Minibinder design against a bacterial thioredoxin family protein

The target is a bacterial thioredoxin family protein, or possibly one domain of it.

Target sequence: MPAIIKIGKTAVGLFGLEAAVSKLKSLPESDTMPPAEAARKLLDIIGKKNYIPASARDLYLEALAGVWMEKHAPAGRERKRHLEIRILGPGCESCNRLEKTILSILDQKNIAADIHHVKDLDSIWRYEVFHTPALVINDEVLFAGRIPSRVKLENWIVELAEECSMPDHN

Starting minibinder, 85 residues: REFSPEEREILRSVALRSAVEYYEEARKGGLYGPDFTPKEEREEFIRLLQERARAAGVDISYDEGRDLMREAARIILEMQAAENQ

Co-folded model of the target and the binder:
């Protein structure tokens, strides 16, 4: 039975999607896999049983990334509801200073966020960055190497936090 | 596409040399300006890899260049980790 998923404005039945997700989830690196990488792998798997127009590839990737991310949220109700901040780096003083600055901004602005410090090099290079420290917020790499001013970091955090404040009547 | 063993060795050499150059230039202030986003930096590095591979006799697509860029990124990060010893 195909899974019904929305591709852009169109509902599409995809054969083998649940099996593809389970297969990818069984891999050792699945816990650290970026959603974009997971989407590409899922697309390759389901492409064997489904027609996927080349012109819609980006829409499929976006939808599949969403499916992958839903594995870490309550069943079927939410996408991202909070700011997820990842600091990439082996724990140098620059990385620690960045973390302190971000925590200070979050406290001052009363913004709730999950903060993770990713120190493993194998996890870090999968984000396709050339420098550490690097800052990732909600799967977007904002900078790598040169730490921006506090004002710039603050503006990014506030803007992204407002984007996460989507209405859901809760 | 599949690459011959000779082509793969050429591409590996391009990635290594490009990673070393990038690492060394980063110590002098970097190859790209401070206004480059990480995405823009990746895009320019991919174009550089495509140009260098072509100059060495191996044409690669954008996606193949992105794969080569990931190899270069791993090398750069490993060099940074070794320096912090």
């Amino acid at each position: 039975m195909p899974a019904i998923i929305k591709i852009g404005k169109t509902a599409v039945g995809l054969f083998g999607l649940e099996a593809a997700v389970s297969k990818l989830k069984s891999l050792p690196e699945s816990d650290t896999m970026p959603p974009a990488e997971a989407a590409r792998k899922l697309l390759d798997i389901i492409g064997k049983k489904n027609y996927i127009p080349a012109s819609a590839r980006d829409l499929y990737l976006e939808a599949l990334a969403g499916v992958w991310m839903e594995k870490h949220a309550p069943a079927g109700r939410e996408r991202k509801r909070h700011l997820e901040i990842r600091i990439l780096g082996p724990g140098c003083e620059s990385c620690n200073r960045l973390e302190k600055t971000i925590l200070s901004i979050l406290d001052q602005k009363n913004i709730a966020a999950d903060i993770h410090h990713v120190k493993d090099l194998d996890s870090i290079w999968r984000y396709e960055v050339f420098h550490t420290p690097a800052l990732v917020i909600n799967d977007e790499v904002l900078f790598a190497g040169r730490i921006p001013s506090r004002v710039k970091l603050e503006n990014w955090i506030v803007e992204l936090a407002e984007e996460c404040s989507m209405p859901d009547h809760n | 596409r599949e690459f011959s063993p000779e082509e793969r060795e050429i591409l590996r050499s391009v990635a290594l040399r490009s990673a070393v150059e990038y690492y060394e230039e980063a110590r002098k202030g970097g190859l790209y300006g401070p206004d480059f986003t990480p995405k823009e930096e990746r895009e320019e590095f991919i174009r550089l890899l495509q140009e260098r591979a072509r100059a060495a006799g191996v044409d690669i697509s954008y996606d193949e260049g992105r794969d080569l860029m990931r190899e270069a990124a791993r090398i750069i990060l490993e060099m940074q980790a070794a320096e912090n010893q």

The site spans the target's helical I124 and W125, a loop running from E128 to T132, and a strand carrying V141 to F143. At the start, binder residues Y22, E41, F45, M69, A73 and I76 surround target F130, while binder R42, R66 and R70 form salt bridges with target E128. All structures and binding outcomes here are computer predictions, not measurements.

The first variant carries P38E, E41P and R74E, and its predicted target engagement is reduced relative to the starting design. Originally, binder P38 rests on the target strand, E41 on target F130 and R74 on target W125. The variant cannot be placed reliably, so its contacts are unknown. Proline may distort helix 2, though the mutations cannot be judged separately.

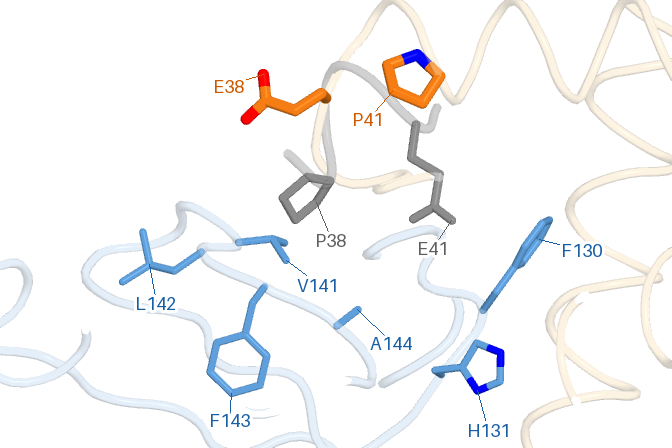
P38E and E41P near target F130, H131 and V141 to A144, with old side chains gray, new ones orange and target residues blue. In every panel, a dashed line is a polar contact in that particular model; the text follows the consensus of the predictions, so the two can differ.

With A26L, P38I and M69K, predicted binding worsens. Binder A26 only grazes target H131, but P38 meets the strand and M69 lies against target E128 and F130. No dependable pose emerges. One possible cost is putting a charged lysine into the largely nonpolar surroundings of F130.

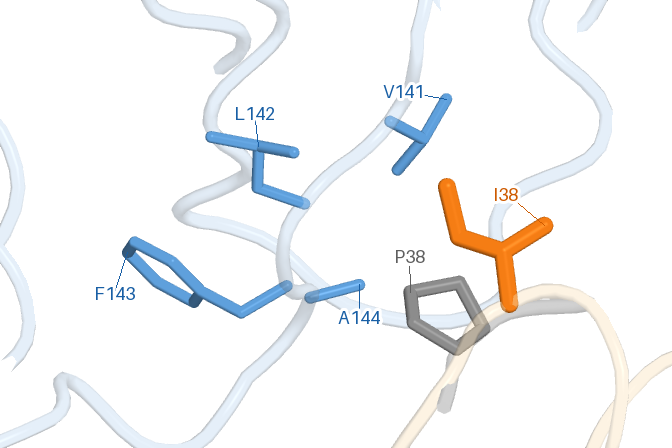
P38I laid onto the earlier pose, beside target V141 to A144.

Relative to the running best, G29I, R70E and Q80H make a poorer predicted binder. Binder G29 has no steady target contact, whereas R70 pairs with target E128 and Q80 hydrogen bonds to the backbone of target F130. The new arrangement is uncertain, but a glutamate at position 70 would plausibly repel E128.

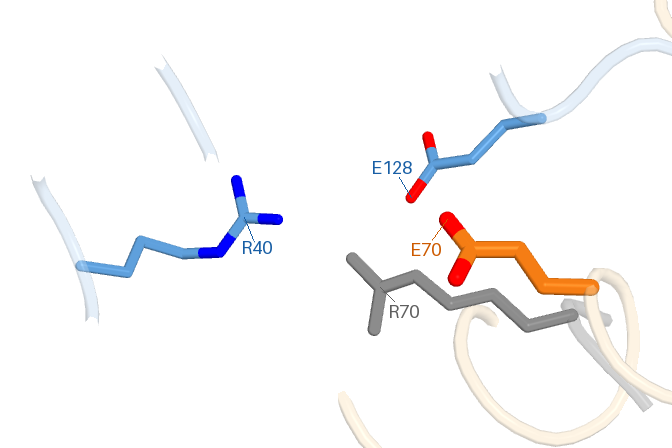
R70E laid onto the earlier pose, with target R40 and E128.

Following F45Q, L77K and N84K, the target is expected to be bound less well. Binder F45 contacts target F130, L77 covers target I124, W125 and H131, and N84 is peripheral. The variant has no clear placement, and trading hydrophobic side chains for polar ones may be the reason.

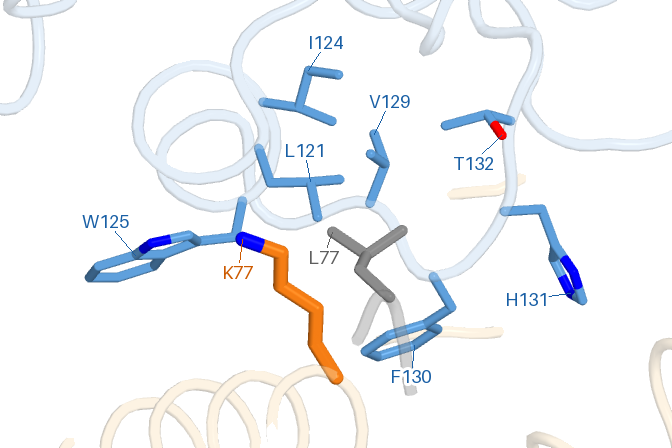
L77K laid onto the earlier pose, among target residues including I124, W125 and H131.

With R66N and A73S present, the binder's hold is predicted to loosen. Asparagine removes the charge that pairs with target E128, and serine adds a hydroxyl where alanine touches target F130. Either could matter, and there is no trustworthy pose to distinguish them.

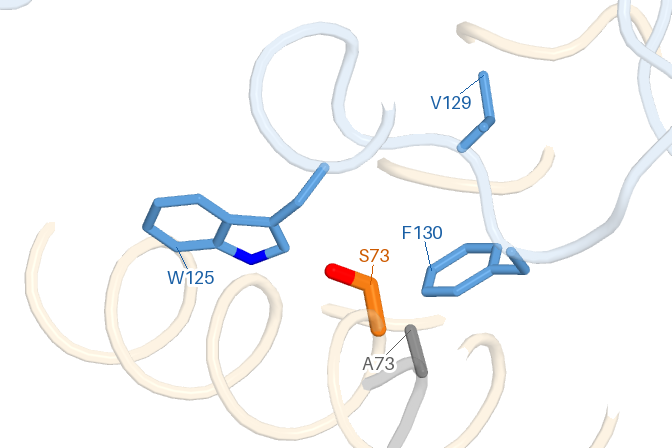
A73S beside target W125, V129 and F130.

The R74H and I76V variant is classed as reducing predicted affinity. Binder R74 lies against target W125 and I76 against target F130. The shorter replacements may fail to reach these rings, although their positions are unresolved.

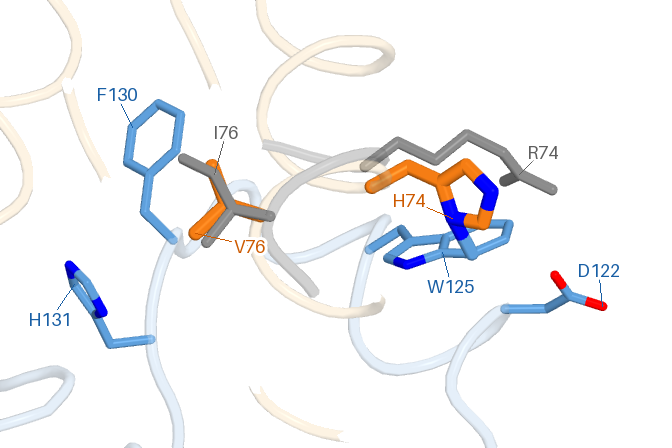
I76V and R74H with target D122, W125, F130 and H131.

The effect of L77P alone is to reduce modelled target engagement. Leucine spans target I124, W125 and H131, while the proline variant has no reliable pose. Proline offers less hydrophobic surface and lacks the backbone hydrogen a helix needs, so lost packing and a distorted helix 3 are both plausible.

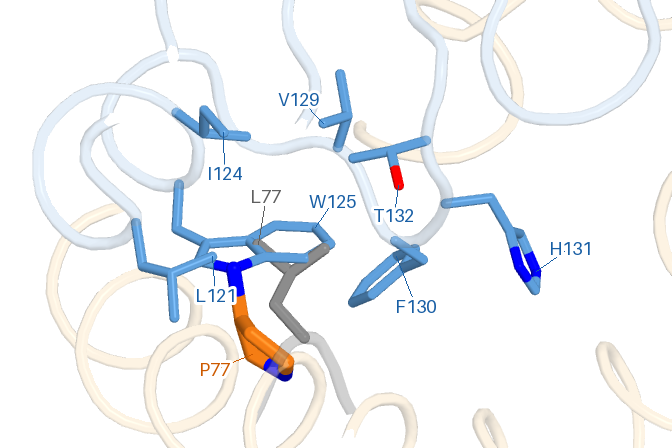
L77P facing target L121, I124, W125 and V129 to T132.

Computed binding with P38M and R74Y worsens. The original residues meet the target strand and W125, respectively, and the replacements cannot be confidently located. Every replacement of P38 so far accompanies a loss, which hints that its compact ring suits the strand, but none is tested alone.

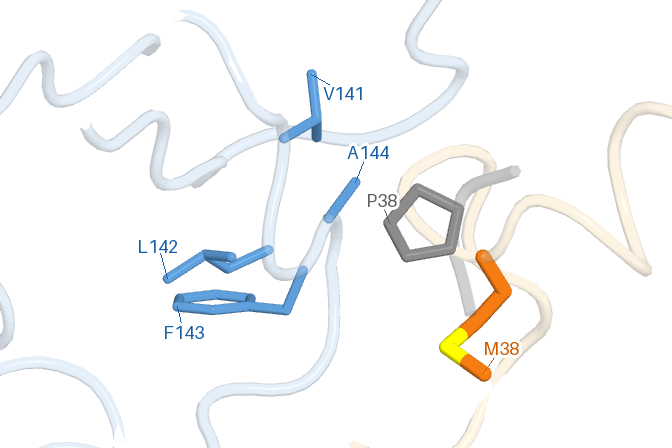
P38M laid onto the earlier pose, against target V141 to A144.

S18A, V20I and P34E give a binder predicted to be about equivalent to the running best. Binder S18 and V20 make no lasting target contact, and P34 only brushes target R146. Their peripheral positions may explain the tolerance, though this pose is also uncertain. The starting design remains the running best.

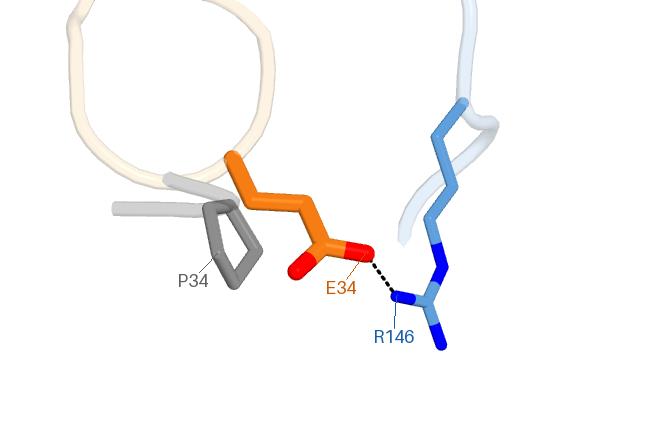
P34E near target R146.

Following Y22H, the target is predicted to be bound better than by the running best. In helix 1, tyrosine contacts target F130 and H131 and hydrogen bonds to the latter. Histidine keeps only the F130 contact, and binder E41 now hydrogen bonds to H131. The smaller ring may leave room for that pairing. Y22H is carried forward.

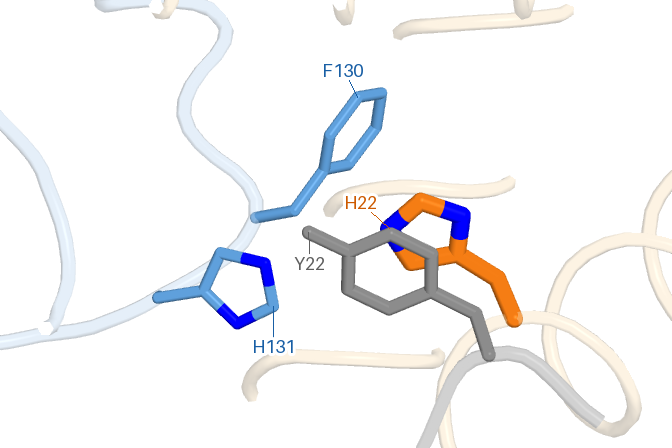
Y22H beside target F130 and H131.

When E41Y, R66K and R70H are present, the modelled hold loosens greatly. In the running best, binder E41 bonds to target H131, R66 and R70 form salt bridges with target E128, and R70 also touches target W125. No convincing pose remains. Disturbing the polar contacts on both sides of target F130 together may explain the size of the loss.

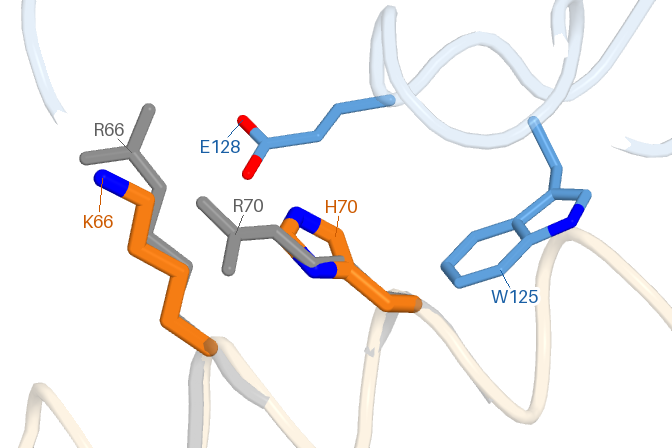
R70H and R66K laid onto the earlier pose, with target W125 and E128.

The A26T, L31H and R66K variant is predicted to be strongly affinity-reducing. Of the binder residues replaced, only R66 has substantial target contact, with E128. Lysine keeps the charge but lacks arginine's broad hydrogen-bonding group. That might matter, as might changes within the binder, but without a settled pose the contacts do not explain so large a loss.

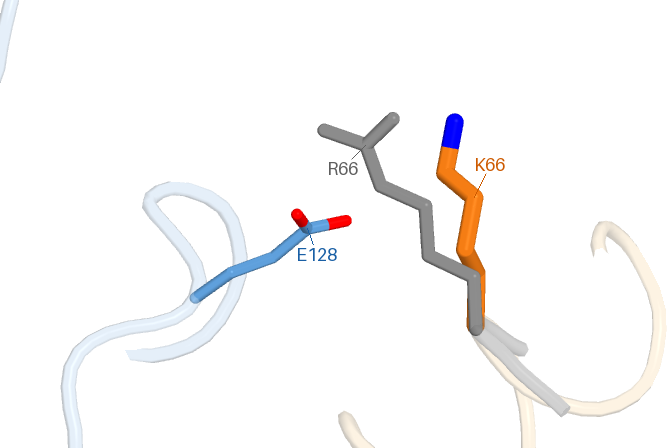
R66K beside target E128.

The effect of L31V and F45Y is reduced engagement in the prediction. Binder L31 sits in a loop without steady target contact, while F45 presses against target F130. The new geometry is unclear, but tyrosine's hydroxyl, like the earlier glutamine, may be too polar for this position.

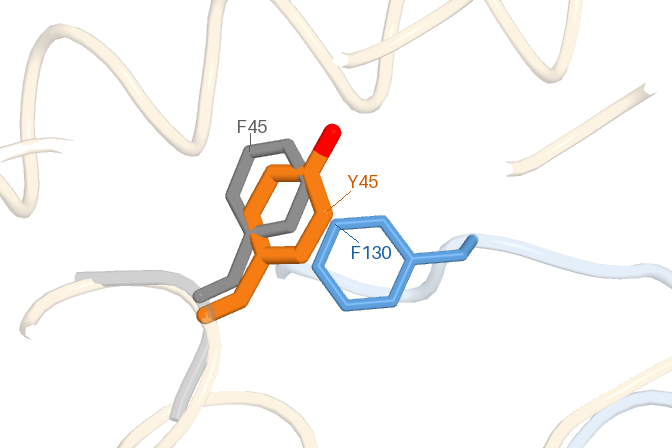
F45Y beside target F130.

Predicted binding with H22Y and Q80E holds about level. Tyrosine regains its hydrogen bond to target H131, and binder E41 loses its own. Binder Q80 by now hydrogen bonds to target T132, including its backbone; E80 does likewise and also touches H131. Since this variant is simply the starting design plus Q80E, the glutamate appears to offset the loss of H22. Neither mutation is kept here.

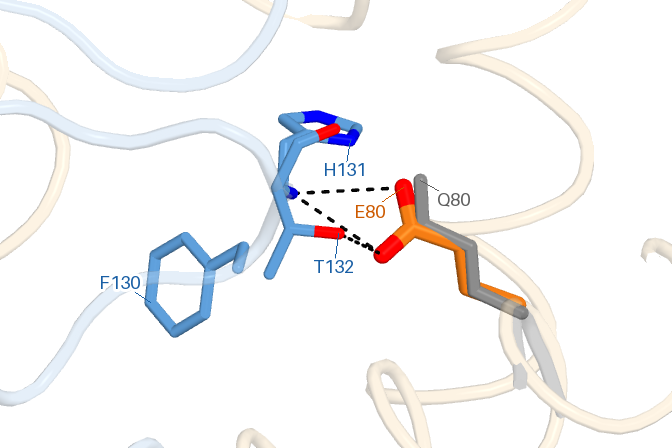
Q80E with target F130, H131 and T132.

Relative to the running best, A73I and Q80E make a better predicted binder. Alanine touches only target F130, whereas isoleucine also reaches W125, E128 and V129, probably filling spare room between helix 3 and the target. Binder E80 preserves the hydrogen bonds to target T132, and its charged group may accept them more strongly. The gain could come from either, and both are carried forward.

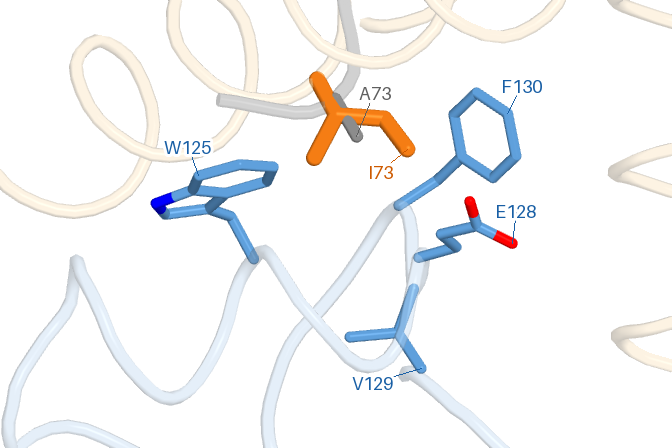
A73I among target W125, E128, V129 and F130.

Following E41N, R70T and I73F, the target is expected to be bound far less well. These mutations replace the binder's hydrogen-bond partner for target H131, a salt-bridge partner for E128, and the isoleucine between target W125 and F130. The variant cannot be positioned with confidence. Asparagine and threonine may be too short, and phenylalanine too bulky.

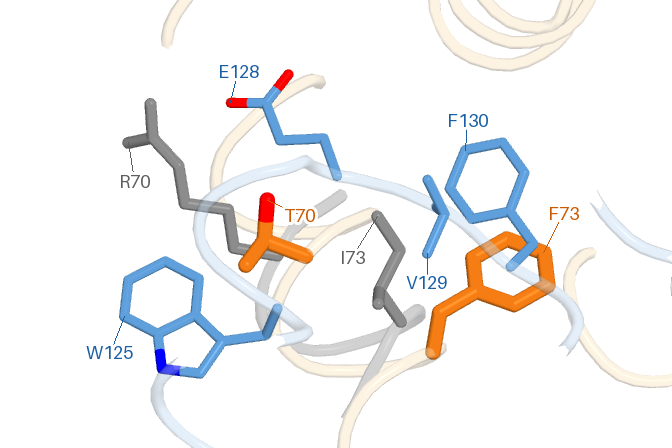
I73F and R70T with target W125, E128, V129 and F130.

Provided Y32F, F36Y and R74K are present, the hold is predicted to tighten. In the binder's loop, Y32 only skims target H131, while F32 settles against both H131 and R146, perhaps helped by losing the hydroxyl. Y36 gains faint contact with target H131 and A144, and K74 stays on target W125. Binder E41 also adds packing against H131, and L77 regains contact with target I124. All three mutations are kept, with their separate contributions unknown.

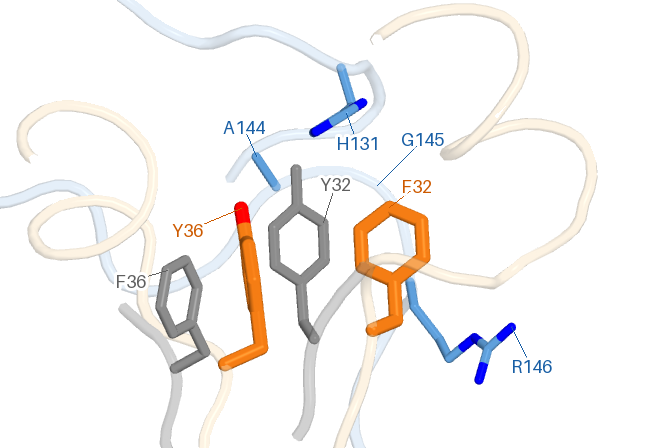
Y32F and F36Y near target H131 and A144 to R146.

The R17K, R70Q and E78A variant is classed as enhancing predicted affinity. Binder Q70 still lies against target W125 but replaces the salt bridge to target E128 with a hydrogen bond. Position 17 has no steady contact before or after, and position 78 loses a marginal one with target L121. The contacts do not readily explain the gain, though they suggest that position 70 need not be charged. All three mutations are kept.

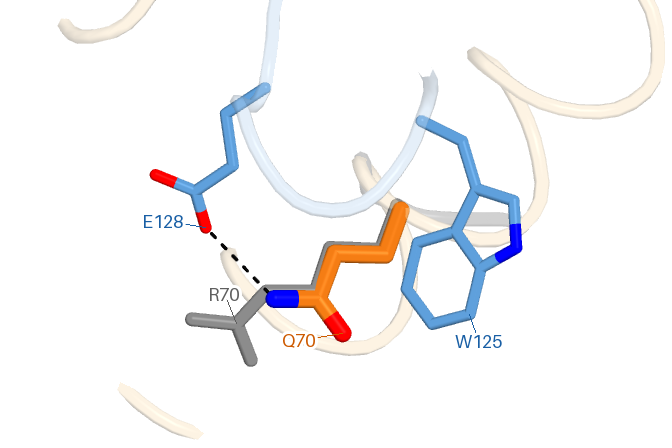
R70Q beside target W125 and E128.

The overall best design combines R17K, Y22H, Y32F, F36Y, R70Q, A73I, R74K, E78A and Q80E. It is predicted to bind far better than the start, with a confidently modelled interface.

Final sequence: REFSPEEREILRSVALKSAVEHYEEARKGGLFGPDYTPKEEREEFIRLLQERARAAGVDISYDEGRDLMQEAIKIILAMEAAENQ

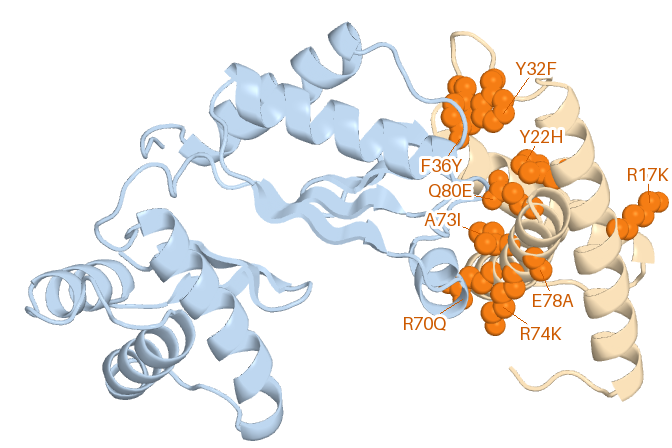
The final complex, with the target pale blue, the binder pale orange and side chains that differ from the start as orange spheres.

The predictions favor a binder that encloses target F130 in mostly nonpolar side chains, here F45, M69, I73 and I76, joined by H22 and E41. Histidine at binder position 22 has the most direct support, and comes with a hydrogen bond from E41 to target H131. Toward target I124 and W125, the favored design has branched aliphatic residues at 73 and 77, with the long side chains of Q70 and K74 along the tryptophan.

Around this center, the predictions favor arginines at binder positions 42 and 66 and a hydrogen-bond donor at 70 for target E128, plus an acceptor such as E80 for target T132. Binder P38 covers the target strand, and aromatic F32 meets target H131 and R146. They disfavor proline at 77 and, on the less certain evidence of combined mutations, added polarity at 45, 69, 73 or 77, an acid at 70, a large ring at 73, and replacement of P38, E41 or R66.